The binder covers a mostly helical surface of an HPt domain-containing protein from the Terrabacteria group, where leucine, valine, isoleucine and aromatic side chains lie among polar and charged ones.

Here is the target: MGKYFDYKVAMSYLGGLDSLFRKVAGSFLEEYTDFDLKVKKALVEEEASAKDYMNSKLYALLHTLKGITLNLGFKQLYDELLPILASLKSGNYEKEKIASVLNTFDASFKELKEFIF

And here is our starting minibinder, 65 residues long: MPAEDAIKELVELFDEFEDDEYFDPFLKKLRDAIIEIIRENPGDEELFEILVKIFKQYYERYYED

Every structure and outcome here is computed, so treat each as a likely but unverified prediction. Each mutant is built from, and compared with, the best design so far, which we call the parent sequence.

## R61V

Arg61, in the binder's third helix, rests against target Tyr13 and hydrogen-bonds to Asn71. Per the model, binding after R61V moves downward. Valine only grazes target Lys66; it is probably too short for the old partners, and its side chain cannot hydrogen-bond.

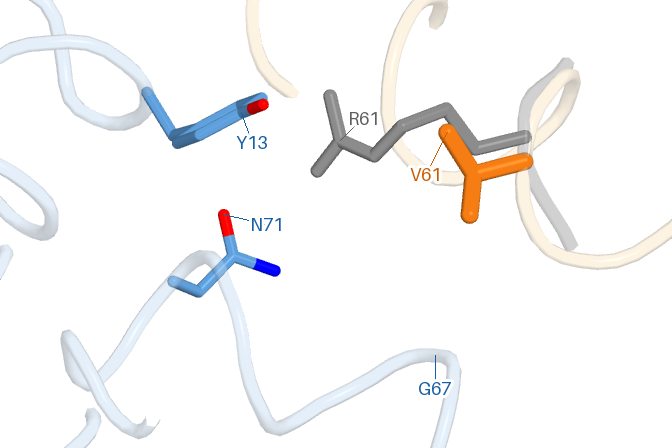
R61V near target Tyr13, Gly67 and Asn71, with the old side chain gray, the new one orange and target residues blue. The close-ups each come from a single predicted structure, whose polar contacts are dashed; the text follows the consensus of the predictions, so the two can differ.

## E36Y

In the binder's second helix, Glu36 forms a salt bridge with target Lys23. For the E36Y mutant, predicted affinity falls. Tyrosine still touches the lysine but offers no opposite charge, and binder Glu40 and Asp65 lose their salt bridges too. Lost charge pairing is the likely cost.

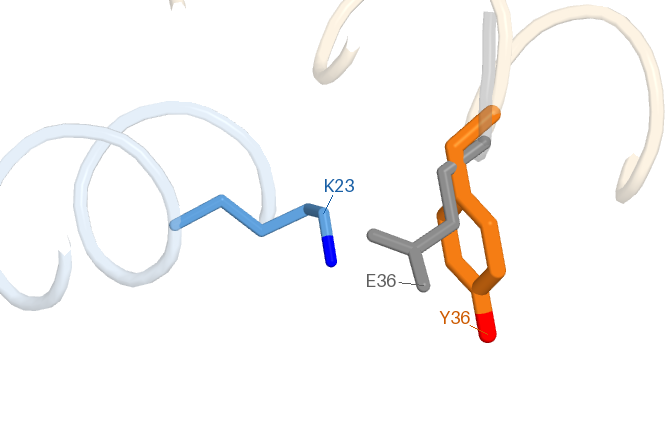
E36Y beside target Lys23.

## V11L+F26M

Binder Val11 has no steady target contact, while Phe26, in the second helix, sits against target Val24, Phe28 and Ile68. Our calculations indicate that V11L+F26M favors complex formation, and it becomes the parent sequence. Met26 gives up target Val24 but adds Ser27, Glu31 and Tyr32, while Leu11 stays off the interface. Flexible methionine may fit this surface better, though neither change is tested alone.

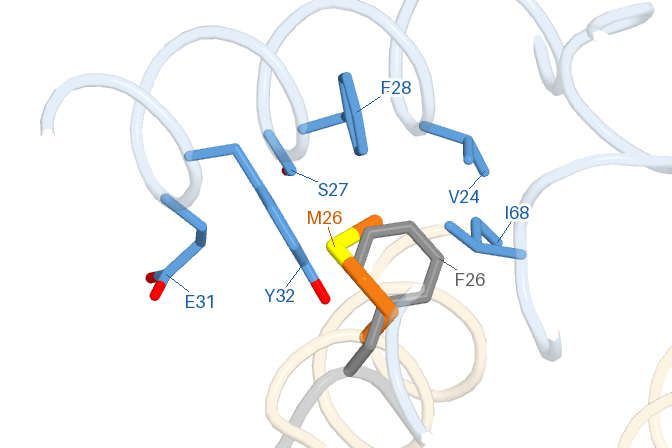
F26M among target Val24, Ser27, Phe28, Glu31, Tyr32 and Ile68.

## A33S+I54M+Y58A+Y62R

Binder Ala33 touches target Lys23, Ile54 meets target Leu14 and Leu20, Tyr58 covers target Gly67 and Ile68, and Tyr62 meets target His63 and Thr64. Together, the changes are predicted to reduce affinity sharply. Ser33, Met54 and Arg62 keep their partners, but Ala58 merely brushes target Asn71. Losing that ring is a plausible, unisolated cause.

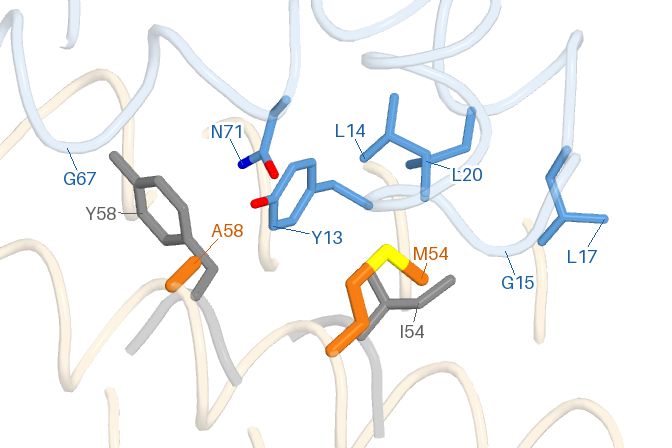
I54M and Y58A near target Tyr13, Leu14, Leu20, Gly67 and Asn71.

## I37Y+I54K+Y58F+Y62H

Binder Ile37 lies against target Leu20 and Lys23, and changes here along with Ile54, Tyr58 and Tyr62. This mutant is worth a look because it greatly impairs modelled binding. Tyr37 moves to target Leu17, Lys54 leaves the target leucines, Phe58 loses target Ile68, and His62 hydrogen-bonds to target His63. A charge at that greasy leucine patch may help displace the binder.

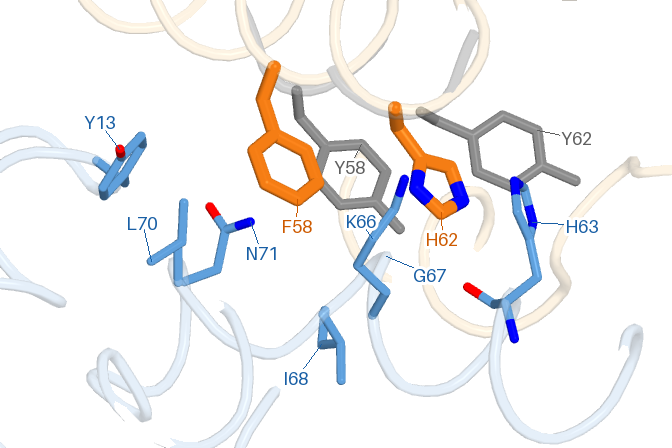
Y58F and Y62H near target Tyr13, His63, Lys66 and Gly67, with the old binder laid onto the new pose.

## E21Q+I34L+E40L+E64Y

Binder Glu21 has no steady partner, Ile34 touches target Leu20, Glu40 pairs with target Lys23, and Glu64 skims target His63 and Lys66. After these changes, computed binding moves downward. Leu34 keeps its contact, while the other three have none that lasts. Binder Leu51 also loses target Leu17, and no single cause stands out.

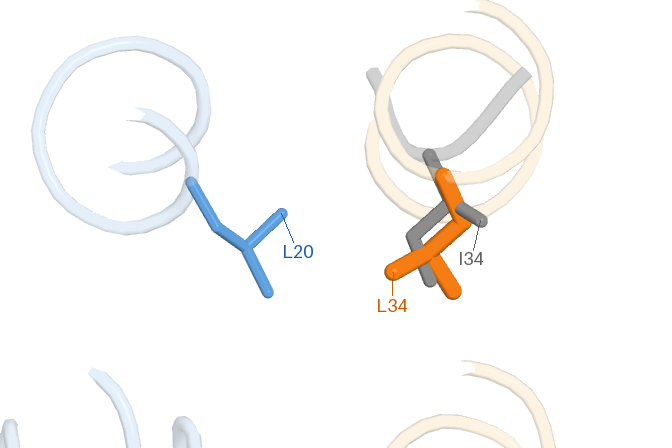
I34L beside target Leu20.

## M26V+E36L+I37F+Y62F

Binder Met26 covers the patch around target Phe28, Glu36 and Ile37 meet target Lys23, and Tyr62 meets target His63 and Thr64. For this mutant, predicted affinity falls steeply. The model cannot place the binder reliably, so we have no contacts to explain why.

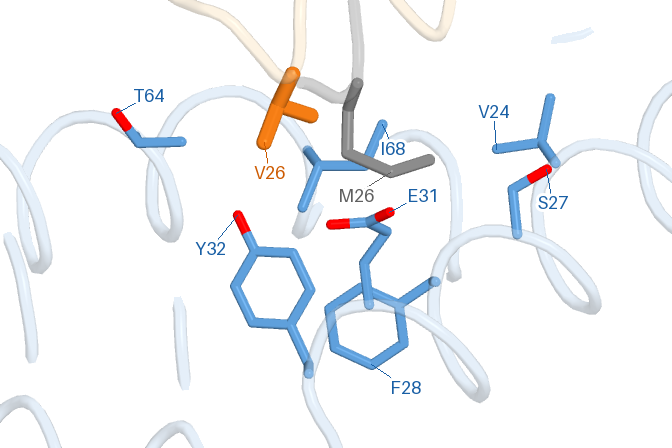
M26V with target Ser27, Phe28, Glu31, Tyr32 and Ile68.

## I54L+R61E

Binder Ile54 spans target Leu14 and Leu20, and Arg61 reaches target Tyr13 and Asn71. Our calculations indicate that I54L+R61E strongly disfavors complex formation. Leu54 retains only target Leu14, and Glu61 loses both of arginine's partners. That echoes R61V, although leucine's different branching may contribute.

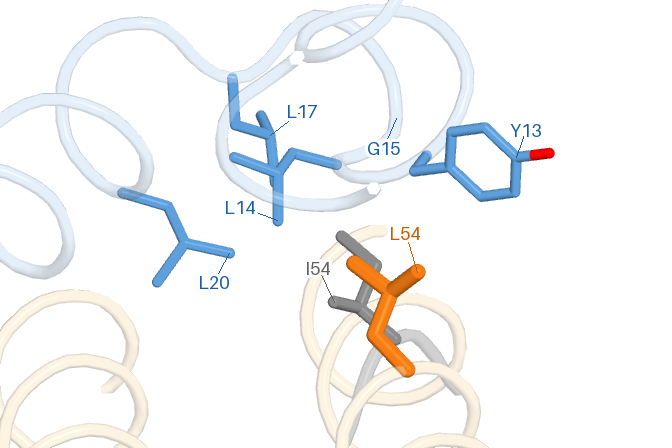
I54L near target Leu14, Leu17 and Leu20.

## K29F+I37V+L51K+D65N

Binder Lys29 forms a salt bridge with target Glu31, Ile37 touches target Leu20 and Lys23, Leu51 touches target Leu17, and Asp65 grazes target Lys89. This combination is predicted to reduce affinity greatly. No dependable bound arrangement emerges, so blaming the lost charge pair, or lysine facing a leucine, is conjecture.

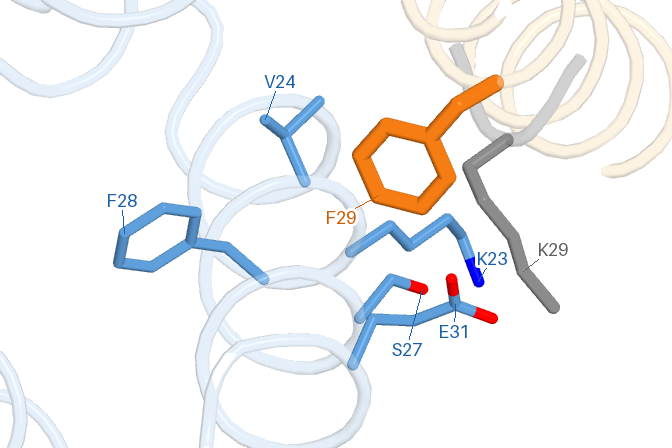
K29F near target Ser27, Phe28 and Glu31.

## L30F

Leu30, in the binder's second helix, only just reaches target Leu20, Val24 and Asn71. L30F is worth a look because it improves predicted binding, and we carry it forward. Phe30 settles against all three, plus target Leu14 and Ile68. The larger ring probably fills hydrophobic space that leucine leaves open.

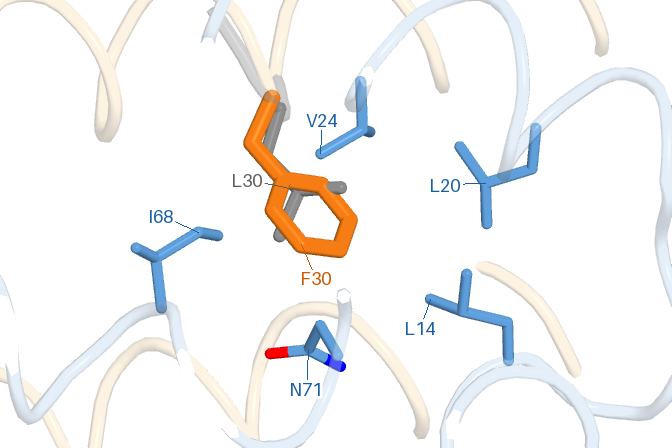
L30F among target Leu14, Leu20, Val24, Ile68 and Asn71.

## E40F

Binder Glu40 shares target Lys23 with binder Glu36. Per the model, binding after E40F moves neither up nor down appreciably, so the parent sequence stays. Phe40 finds no steady partner, suggesting that this second salt bridge is dispensable.

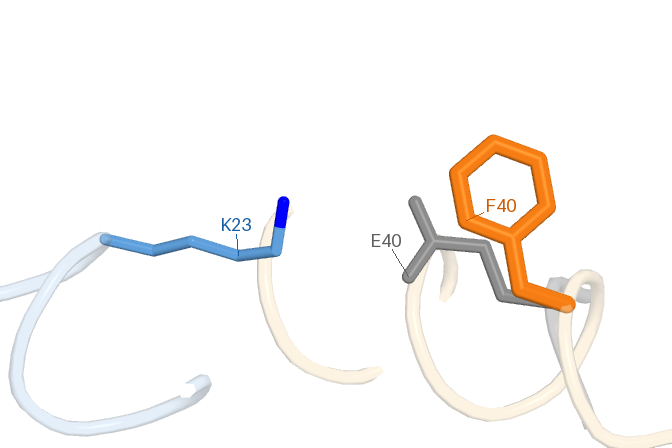
E40F near target Lys23.

## P25E+F30N+I37D+L47V

Binder Pro25 touches target Glu31, Phe30 occupies its hydrophobic patch, Ile37 meets target Leu20 and Lys23, and Leu47 meets target Leu17. For this mutant, computed affinity falls far below that of the parent sequence. Its placement is uncertain, but polar groups at binder positions 30 and 37 would plausibly be costly to bury.

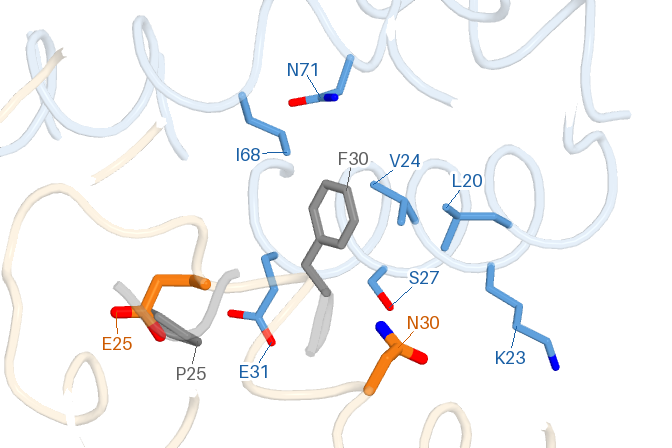
F30N and P25E near target Leu20, Val24, Glu31 and Ile68, with the mutant laid onto the earlier design's pose.

## F23S+D24K+R31K+Y62V

Binder Phe23 and Arg31 have no steady partners. Asp24 hydrogen-bonds to target Tyr32 and, like binder Tyr62, touches target Thr64. Our calculations indicate that this set favors complex formation, and all four changes enter the parent sequence. Ser23 hydrogen-bonds to target Thr64, and binder Tyr22 gains target Leu61. Neither new lysine makes steady contact, and Val62 hardly does. The gains around Ser23 may outweigh the losses, but we cannot assign individual credit.

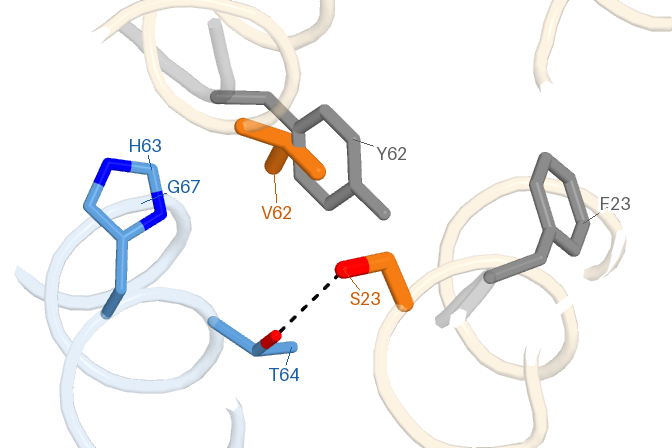
Y62V and F23S near target His63, Thr64 and Gly67.

## M26Y+D65T

Binder Met26 now lies on target Val24, Ser27 and Phe28, while the backbone of binder Asp65 hydrogen-bonds to target Lys89. M26Y+D65T is predicted to reduce affinity sharply. Thr65 preserves that bond, and Tyr26 hydrogen-bonds to the backbone of target Val24. However, binder Phe30 loses target Ile68 and Asn71, so the bulky tyrosine may be disturbing its neighbor.

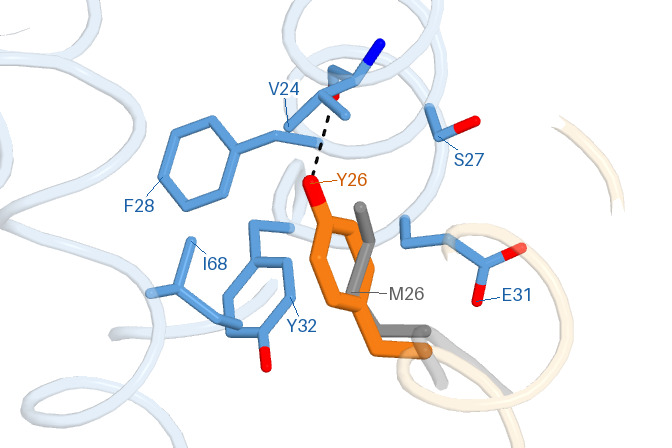
M26Y among target Val24, Ser27, Phe28 and Ile68.

## M26L

Next, binder Met26 changes alone, starting from those same contacts. M26L is worth a look because it severely impairs modelled binding. Leucine touches target Tyr32 and Ile68 instead, and binder Phe30 loses target Asn71. Being hydrophobic is apparently not enough here; methionine's unbranched shape probably matters.

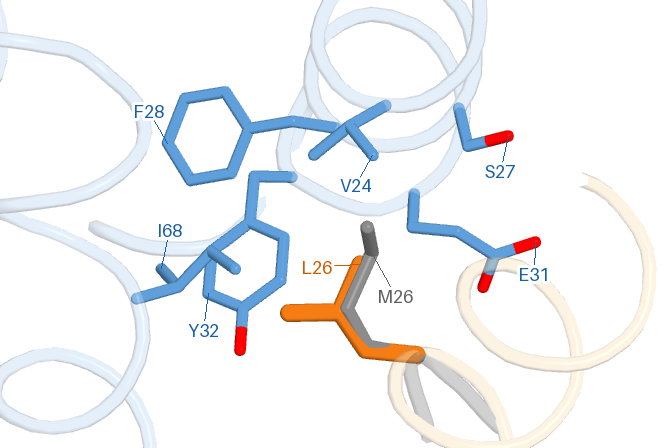
M26L among target Val24, Ser27, Phe28, Tyr32 and Ile68.

## Y58K

Binder Tyr58 lies over target Gly67 and Ile68. Per the model, binding after Y58K moves far downward. Lysine hydrogen-bonds to the glycine's backbone but loses the packing, and binder Met26 slips from its partners. Glycine, lacking a side chain, leaves a flat spot that a ring probably covers better.

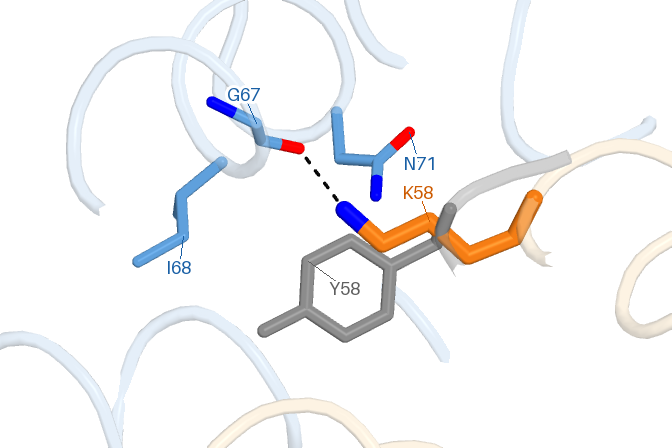
Y58K near target Gly67, Ile68 and Asn71.

## S23N+F30Q

Binder Ser23 hydrogen-bonds to target Thr64, and Phe30 contacts target Leu20, Val24, Ile68 and Asn71. For S23N+F30Q, predicted affinity falls steeply. Asn23 keeps its bond, but Gln30 offers only a hydrogen bond to target Asn71, and binder Met26 again loses its partners. Lost hydrophobic packing is the likelier explanation.

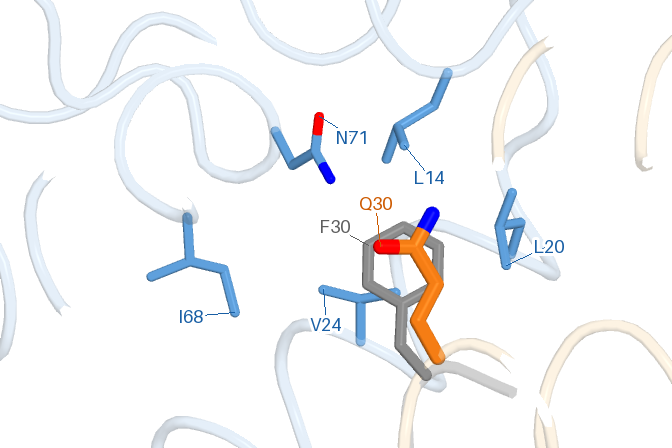
F30Q among target Leu14, Leu20, Val24, Ile68 and Asn71.

## E36R+R61K

Binder Glu36 pairs with target Lys23, and Arg61 now hydrogen-bonds to target Lys66, Gly67 and Asn71. Our calculations indicate that E36R+R61K strongly disfavors complex formation. There is no trustworthy structure to inspect, but Arg36 could repel the target lysine, and Lys61 may not reproduce arginine's hydrogen bonding.

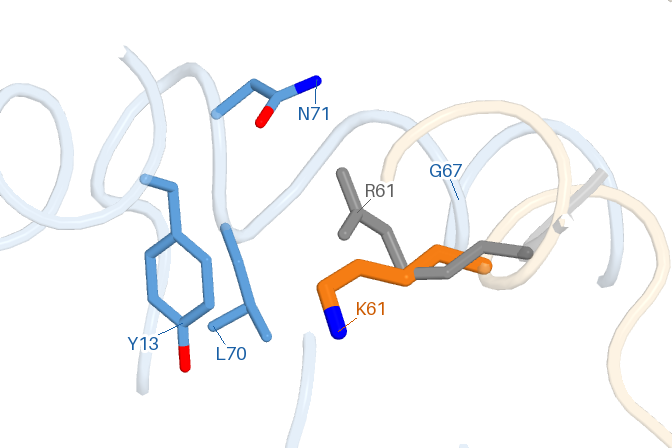
R61K with target Tyr13, Gly67, Leu70 and Asn71.

## S23T

Binder Ser23, the partner of target Thr64, gains a methyl group. S23T is predicted to roughly preserve affinity, and the parent sequence stays. Thr23 touches target Ala60 and Leu61 and bonds to Thr64 through its own backbone. Losses elsewhere, including binder Lys29's salt bridge to target Glu30, may offset the gains.

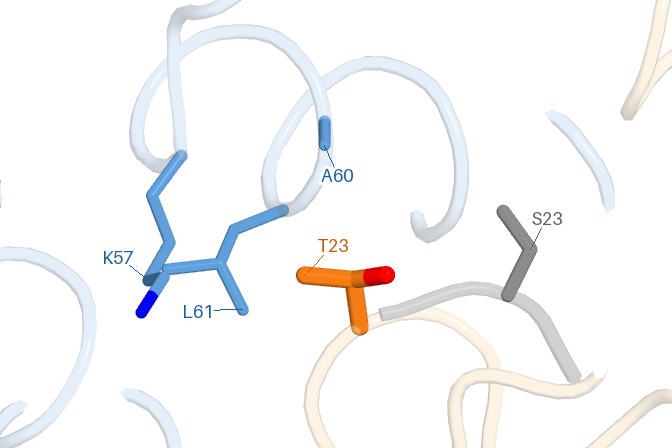
S23T near target Lys57, Ala60 and Leu61, with the old binder laid onto the new pose.

## What this target wants

The best design overall is V11L+F23S+D24K+F26M+L30F+R31K+Y62V. It is predicted to bind far better than the start, and the model is confident of its interface.

Here is its sequence: MPAEDAIKELLELFDEFEDDEYSKPMLKKFKDAIIEIIRENPGDEELFEILVKIFKQYYERVYED

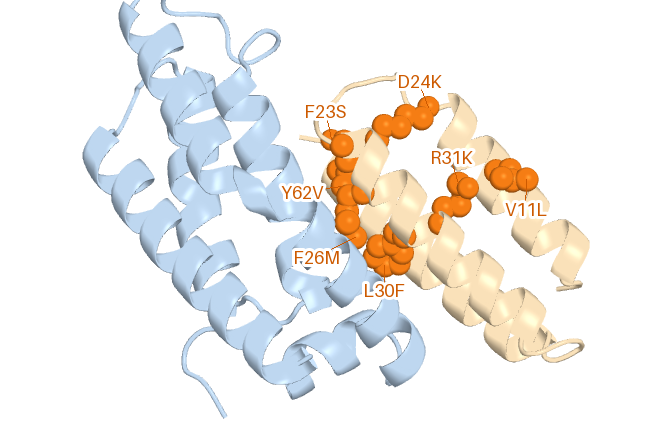
The final complex, with the target pale blue, the binder pale orange and side chains that differ from the start as orange spheres.

The predictions favor a hydrophobic center with particular shapes. The binder does best with flexible methionine at 26 against target Val24, Ser27 and Phe28; phenylalanine at 30 against target Leu20, Val24 and Ile68; and tyrosine at 58 over target Gly67. Binder Ile37, Leu47, Leu51 and Ile54 cover the target's leucine patch, although their importance is inferred only from combined changes.

Around that center, the predictions favor glutamate at 36 facing target Lys23, and arginine at 61 reaching target Asn71. Binder Lys29 pairs with target Glu30 and Glu31, serine and threonine serve about equally at binder position 23, and position 40 tolerates losing its charge.

What the model disfavors is leucine at binder position 26, removing the ring at 58, and replacing Glu36 or Arg61. The combined changes also argue against polar side chains at 30, 37, 51 and 54. In the center of this interface, a new hydrogen bond does not appear to repay lost packing.